Engineer: The target is a winged helix-turn-helix transcriptional regulator from Sphingomonadaceae, possibly just one domain: MCVETNLIGDVPLRQAESDEIFHHLTRRWVLQILMALNSRQMRFTCLRRAIPKVSANVLTARLRELETARLITRTNLPPPTVYQVYELGPLAQDLRPALDHLEHWKLHLSEFNRSTPLDDEQ

The starting design is a 67-residue minibinder: NEDEEELLYRGLGAILFAALIKRRGKSEEGRKILRRFQREIREFAKDFSPETAEWFNEVFRKILEAQ

Folding the sequences together gives this model.
């Protein structure tokens, strides 16, 4: 019997799980990592290029934390490649629509800030 | 202004959390958790300049409506 198929509805997170996920999603660099991986899977060096201000040590720590929280997954690519890539994990797949919206609004923030009068008016 | 940009990225991460909660649970318990974190997210935004806070709250509202 396929009980999981028939239980389509609310499956609320427990309070402790909610606090933990909130903590991870609000840590420094995490949004930038998730937005980068929303566009495509990436090797460590690609993430470094996408987030140039983060140090290698800090990025390594964040990726480990996100992997433990199942927000990202580290995968060995099948041949002919031999390197590992990071991608959005199972929990973060539900975040893709919101990440798409944030990418759009991030562009608007840049345009918004650029249209603010600057030194030219002094 | 690096401090405000960093704070903004962390705040947008909190919006992602709220979106996750809304998408995964429409029960009374899920709505209760969401209301608690909506308050925390708005507290998080109080350190923004007024213009940034308005933009942040608008993004928050629109993302939650889309869920």
């Amino acid at each position: 019997m396929c009980v999981e198929t028939n239980l389509i509805g609310d499956v609320p997170l427990r309070q402790a799980e909610s606090d933990e996920i909130f903590h991870h999603l609000t840590r420094r660099w995490v949004l930038q990592i998730l937005m980068a991986l929303n566009s495509r899977q990436m090797r460590f060096t690609c993430l470094r290029r996408a987030i140039p201000k983060v140090s290698a040590n800090v990025l390594t720590a964040r990726l480990r934390e996100l992997e433990t929280a199942r927000l990202i997954t580290r995968t060995n690519l099948p041949p002919p490649t031999v390197y590992q890539v990071y991608e959005l994990g199972p929990l973060a797949q539900d975040l893709r629509p919101a990440l798409d919206h944030l990418e759009h609004w991030k562009l608007h923030l840049s345009e918004f800030n650029r249209s603010t009068p600057l030194d030219d008016e002094q | 202004n690096e401090d405000e940009e960093e704070l903004l990225y962390r705040g947008l991460g909190a919006i992602l959390f709220a979106a996750l909660i809304k998408r995964r649970g429409k029960s009374e318990e899920g709505r209760k958790i969401l209301r608690r974190f909506q308050r925390e997210i708005r507290e998080f935004a109080k350190d923004f300049s007024p213009e940034t806070a308005e933009w942040f709250n608008e993004v928050f509202r629109k993302i939650l409506e889309a869920q």

How does it sit?

Analyst: All structures and binding effects here are computed, not measured. Binder helix 1 lies along a hydrophobic surface, with Leu16 against target Leu31, Ala98, Leu99 and Leu102, and Phe17 against target Ser18, Ile21, Phe22 and Leu25. Helix 2 adds Phe37 beside target Phe22, and helix 3 covers target Trp105. Salt bridges reach target Asp19, Arg28 and Asp94.

Engineer: Binder Tyr9 touches target Leu31 and Gln32, and Lys62 rests on target Trp105. Does Tyr9Pro+Lys62Glu cost us any binding?

Analyst: Yes, predicted binding falls sharply, and no reliable pose emerges. Proline may disrupt helix 1, though the charge reversal could also contribute.

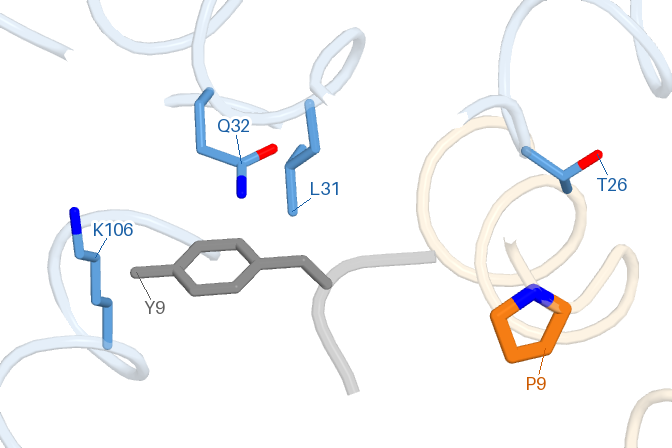
Tyr9Pro overlaid on the earlier pose near target Leu31, Gln32 and Lys106, with the old side chain gray, the new orange and target residues blue. Dashes in these pictures mark polar contacts in a single prediction; some don't hold up in repeat predictions, and the text doesn't count them.

Engineer: Binder Arg24 forms a salt bridge with target Asp94. In what direction, if any, would Arg24Lys+Lys62Ser move binding?

Analyst: Upward, in the prediction, making this the best design so far. Lys24 keeps the bridge and packs against Asp94, while Ser62 still touches target Trp105 and hydrogen-bonds to target His101. Binder Glu58 also reaches Trp105, though Ala66 leaves His101. Either replacement could be responsible, and both carry forward.

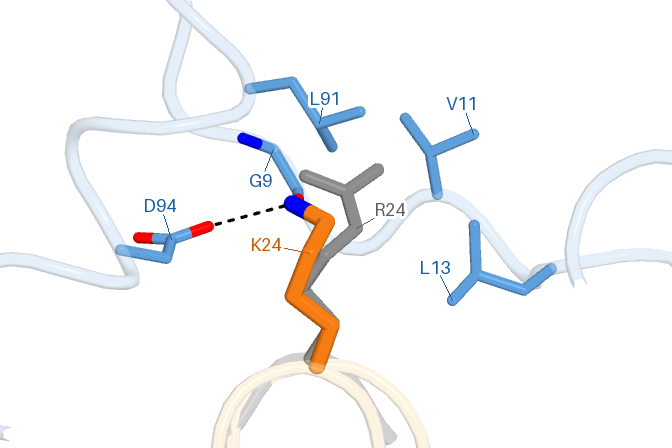
Arg24Lys near target Leu91 and Asp94.

Engineer: Binder Leu16 and Phe17 sit on that hydrophobic surface. Where does Leu16Ala+Phe17Leu stand against the best design so far?

Analyst: Far behind in predicted binding, without a dependable pose. Shrinking both probably leaves the center of the interface underfilled.

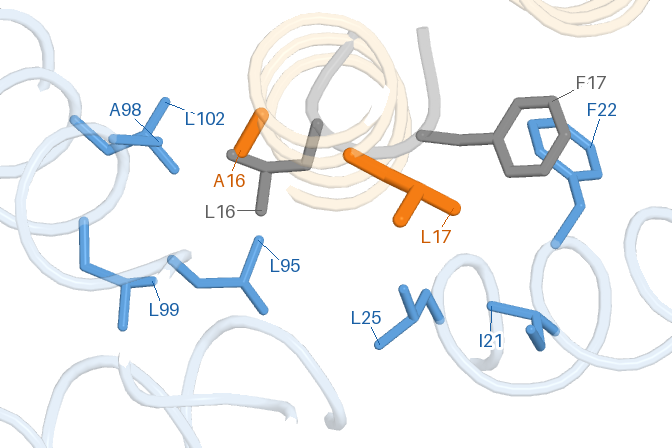
Leu16Ala+Phe17Leu among target Ile21, Phe22, Leu25, Leu99 and Leu102.

Engineer: Does Phe17Ala+Lys24Pro cost anything, given Phe17's packing and Lys24's bridge to target Asp94?

Analyst: Yes, it is predicted to bind less well. Ala17 still touches target Ile21, Phe22 and Leu25 but loses Ser18, and Pro24 makes no lasting contact. Thinner packing and the missing bridge may both matter.

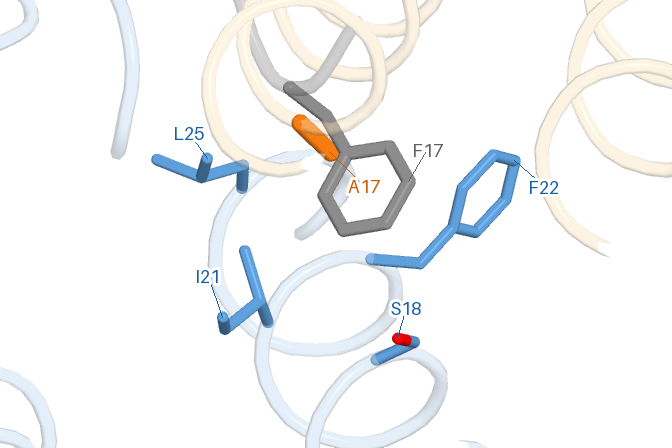
Phe17Ala beside target Ser18, Ile21, Phe22 and Leu25.

Engineer: Binder Leu16 nestles among target leucines, and Phe37 contacts target Ser18, Asp19 and Phe22. Which way would Leu16Tyr+Phe37Leu move binding?

Analyst: Steeply downward, as modelled, with no trustworthy pose. Tyrosine may be too bulky and polar for that pocket, but the loss of Phe37's ring confounds the reading.

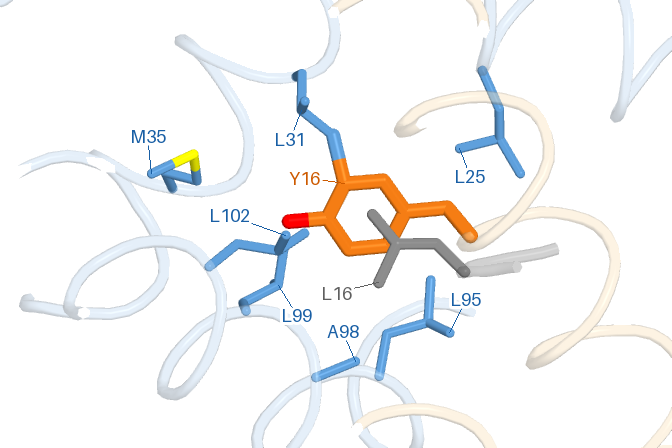
Leu16Tyr among target Leu31, Leu95, Ala98, Leu99 and Leu102.

Engineer: Binder Gly13 grazes target Leu25, Thr26 and Leu31, while Ile33 brushes target Leu13, Arg14, Gln15 and Ser18. Where does Gly13Lys+Ile33His stand?

Analyst: Far behind in the prediction, and it finds no convincing pose. Glycine may let helix 1 approach closely, leaving no room for lysine, though His33 could share the blame.

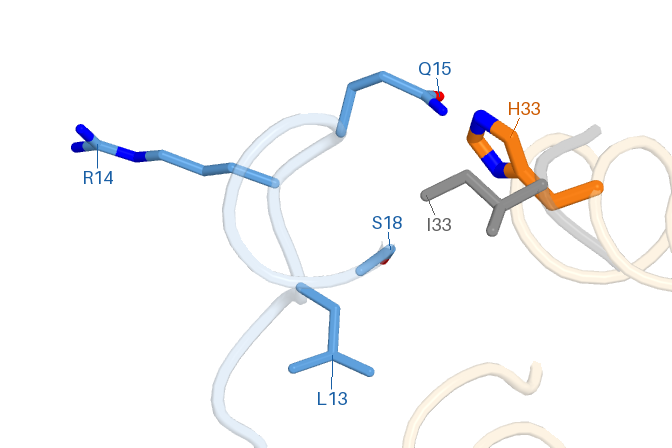
Ile33His overlaid on the earlier pose near target Leu13, Arg14, Gln15 and Ser18.

Engineer: Does Leu16Phe alone, in the pocket by target Leu31 and Leu102, cost us binding?

Analyst: Yes, the predicted loss is large, and the pose is again uncertain. Since phenylalanine is also hydrophobic, the pocket seems to select for leucine's size and shape, which fits the alanine and tyrosine mutants too.

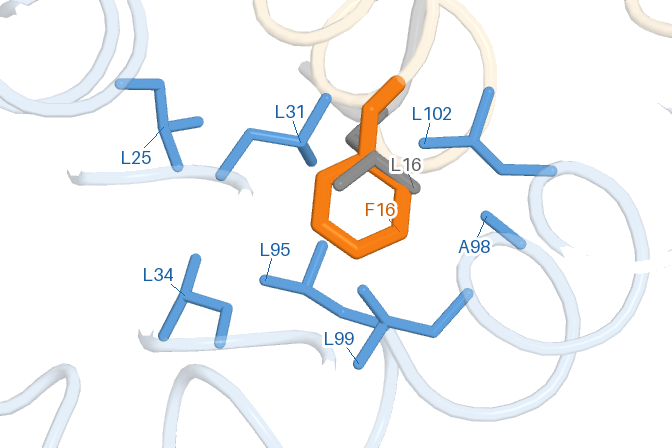
Leu16Phe among target Leu31, Leu95, Leu99 and Leu102.

Engineer: Binder Phe44 only skims target Thr26, and Glu51 currently has no stable contact. Which way would Phe44Trp+Glu51Tyr move binding?

Analyst: Far downward, by the prediction. Trp44 just grazes target Phe22, and Tyr51 finds no partner. Binder Leu16 trades target Leu31 and Leu102 for Leu95, so the added bulk may shift the binder out of its seat.

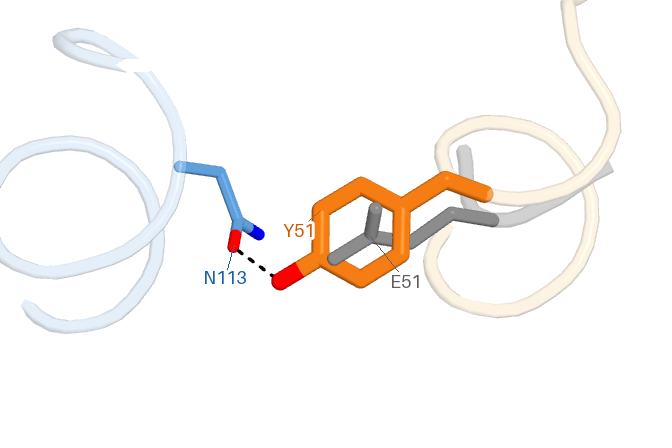
Glu51Tyr near target Asn113, with the old binder overlaid on the new pose.

Engineer: Binder Glu4 has no regular partner, while Arg23 packs against target Asp94 and hydrogen-bonds to its backbone. Where does Glu4Tyr+Arg23Lys stand?

Analyst: Behind in predicted binding. Tyr4 makes no lasting contact, and Lys23 keeps the packing but loses the hydrogen bond. Arginine's longer reach may matter, although neither replacement is isolated.

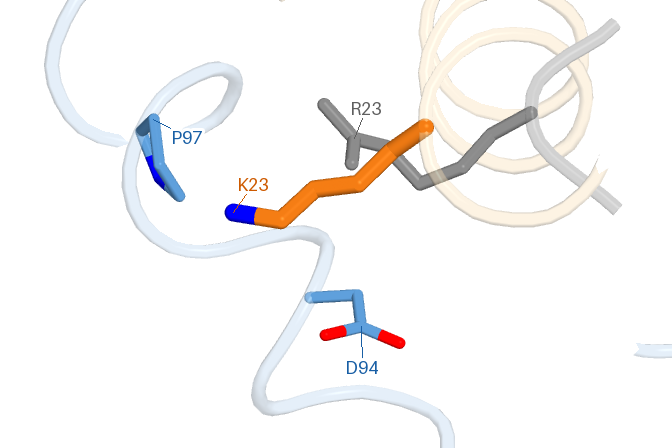
Arg23Lys beside target Asp94 and Pro97.

Engineer: Does Phe37Glu cost anything where the binder's ring meets target Ser18, Asp19 and Phe22?

Analyst: Yes, predicted binding drops. Glu37 hardly reaches Phe22, binder Ala14 loses Phe22, and binder Arg10 lets go of target Thr26. An acid probably makes a poor cover for Phe22 and may repel Asp19.

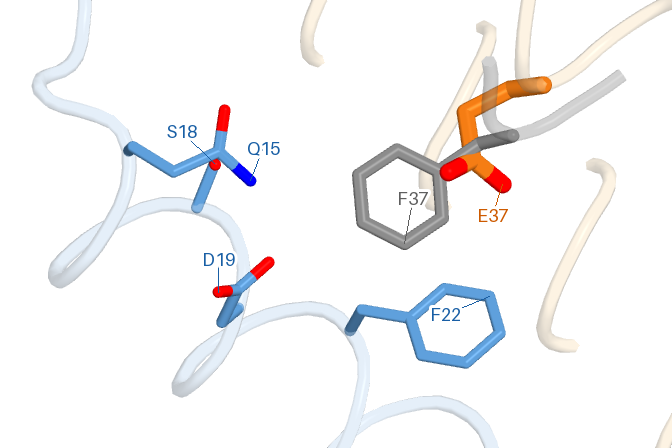
Phe37Glu beside target Ser18, Asp19 and Phe22.

Engineer: Binder Phe17 lies against target Ile21 and Phe22, and Val59 against target Trp105. Which way would Phe17Met+Val59Ala move binding?

Analyst: Sharply downward, as computed. Yet Met17 and Ala59 keep their predecessors' partners. Binder Phe37 loses target Asp19, but the contacts don't explain so large a drop.

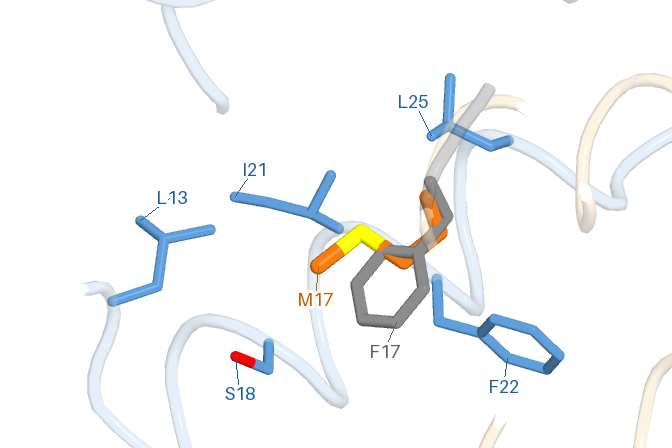
Phe17Met among target Ser18, Ile21, Phe22 and Leu25.

Engineer: Binder Glu5 has no consistent contact, and Arg10 packs against target Thr26 and hydrogen-bonds to its backbone. Where does Glu5His+Arg10Gln stand?

Analyst: Far behind in the prediction. His5 finds no partner, and Gln10 only brushes Thr26. Binder Arg23 swaps its backbone bond to target Asp94 for a salt bridge, and Phe37 slips off target Ser18 and Asp19. Losing Arg10's anchor is a plausible cause, though His5 is not ruled out.

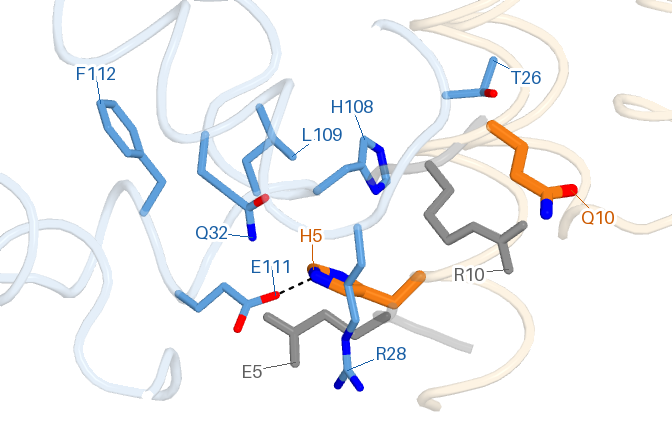
Glu5His+Arg10Gln near target Thr26, Arg28, His108 and Phe112.

Engineer: Binder Phe37 sits by target Asp19 and Phe22, and Trp55 rests on target Trp105. Does Phe37Tyr+Trp55Glu cost us binding?

Analyst: Yes, predicted binding weakens. Tyr37 keeps the packing and hydrogen-bonds to Asp19's side chain and backbone. However, Glu55 scarcely touches target Trp105 and Leu109, and binder Ser62 loses Trp105. An acid on that hydrophobic patch may outweigh the new bonds.

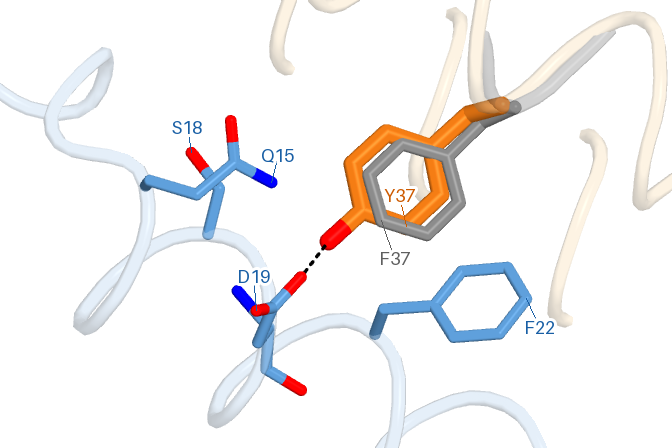
Phe37Tyr beside target Ser18, Asp19 and Phe22.

Engineer: From those same contacts at binder Phe17 and Trp55, which way would Phe17Met+Trp55Gln move binding?

Analyst: Neither way; predicted binding stays about level, and the best design so far stands. Met17 keeps Phe17's partners, while Gln55 only grazes target Trp105. Neither ring appears essential, which casts suspicion on Val59Ala in the earlier pair without proving it.

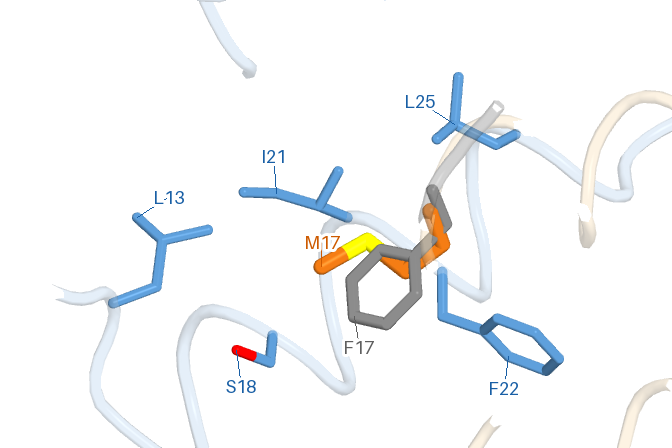
Phe17Met with target Leu13, Ser18, Ile21, Phe22 and Leu25.

Engineer: Binder Gly25, in the loop after helix 1, has no lasting target contact. Where does Gly25Asn stand?

Analyst: Ahead in predicted binding, so it becomes the best design so far. Asn25 packs against target Pro12 and hydrogen-bonds to the backbone of target Leu13. Asparagine suits many turns that glycine occupies, and here it seems to extend the interface.

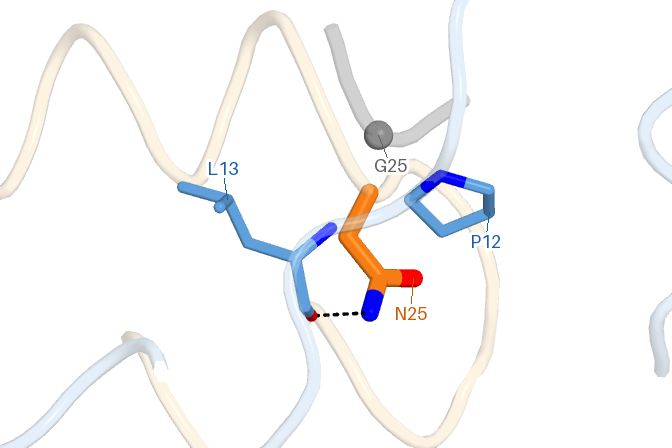
Gly25Asn beside target Pro12 and Leu13.

Engineer: Binder Glu6 forms a salt bridge with target Arg28, and Tyr9 now touches target Leu31, Gln32 and Leu109. Does Glu6Asp+Tyr9Asn cost anything?

Analyst: No, it gains predicted binding and carries forward. Asp6 keeps the bridge. Asn9 retains Leu31 and Gln32 and hydrogen-bonds to target Lys106, although both it and binder Leu8 lose Leu109. The new bond may help, but the credit cannot be divided.

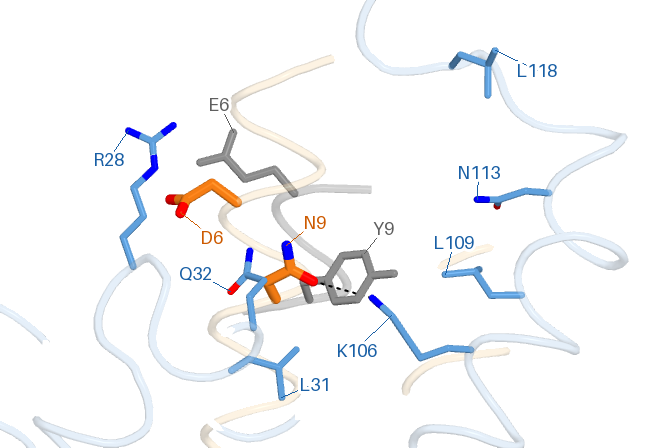
Glu6Asp+Tyr9Asn near target Arg28, Leu31, Gln32 and Lys106.

Engineer: Which design is best overall?

Analyst: That last mutant, carrying Glu6Asp+Tyr9Asn+Arg24Lys+Gly25Asn+Lys62Ser. It has a confidently modelled interface and is predicted to bind far better than the start: NEDEEDLLNRGLGAILFAALIKRKNKSEEGRKILRRFQREIREFAKDFSPETAEWFNEVFRSILEAQ

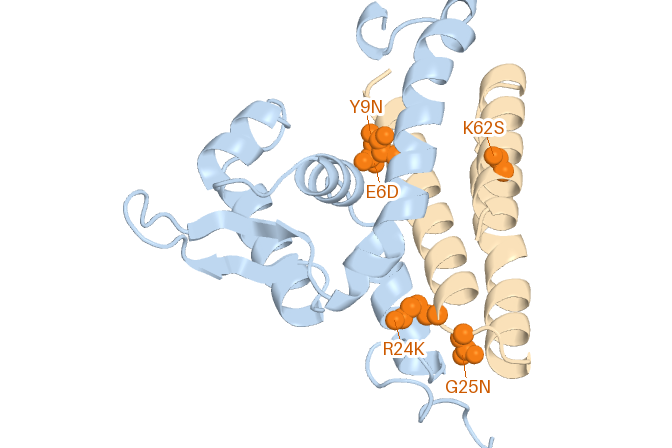
The final complex, with the target pale blue, the binder pale orange and side chains that differ from the start as orange spheres.

Engineer: What does this target want from a binder?

Analyst: The predictions favor a closely fitted hydrophobic center: leucine at binder position 16, phenylalanine or perhaps methionine at 17, and an aromatic ring at 37 against target Phe22. On helix 3, they favor keeping Val59 against target Trp105, while position 55 appears more forgiving.

Around that center, they favor polar binder residues with specific target partners: Asp6 with Arg28, Asn9 with Lys106, Lys24 with Asp94 and Ser62 with His101, plus Arg10, Arg23 and Asn25 bonding to the backbone at Thr26, Asp94 and Leu13.

They disfavor an aromatic ring at binder position 16 and an acid at 37. From paired replacements, and so less certainly, they also argue against prolines in helix 1, alanine at 16, a long side chain at 13, an acid at 55 and extra bulk at 44 and 51.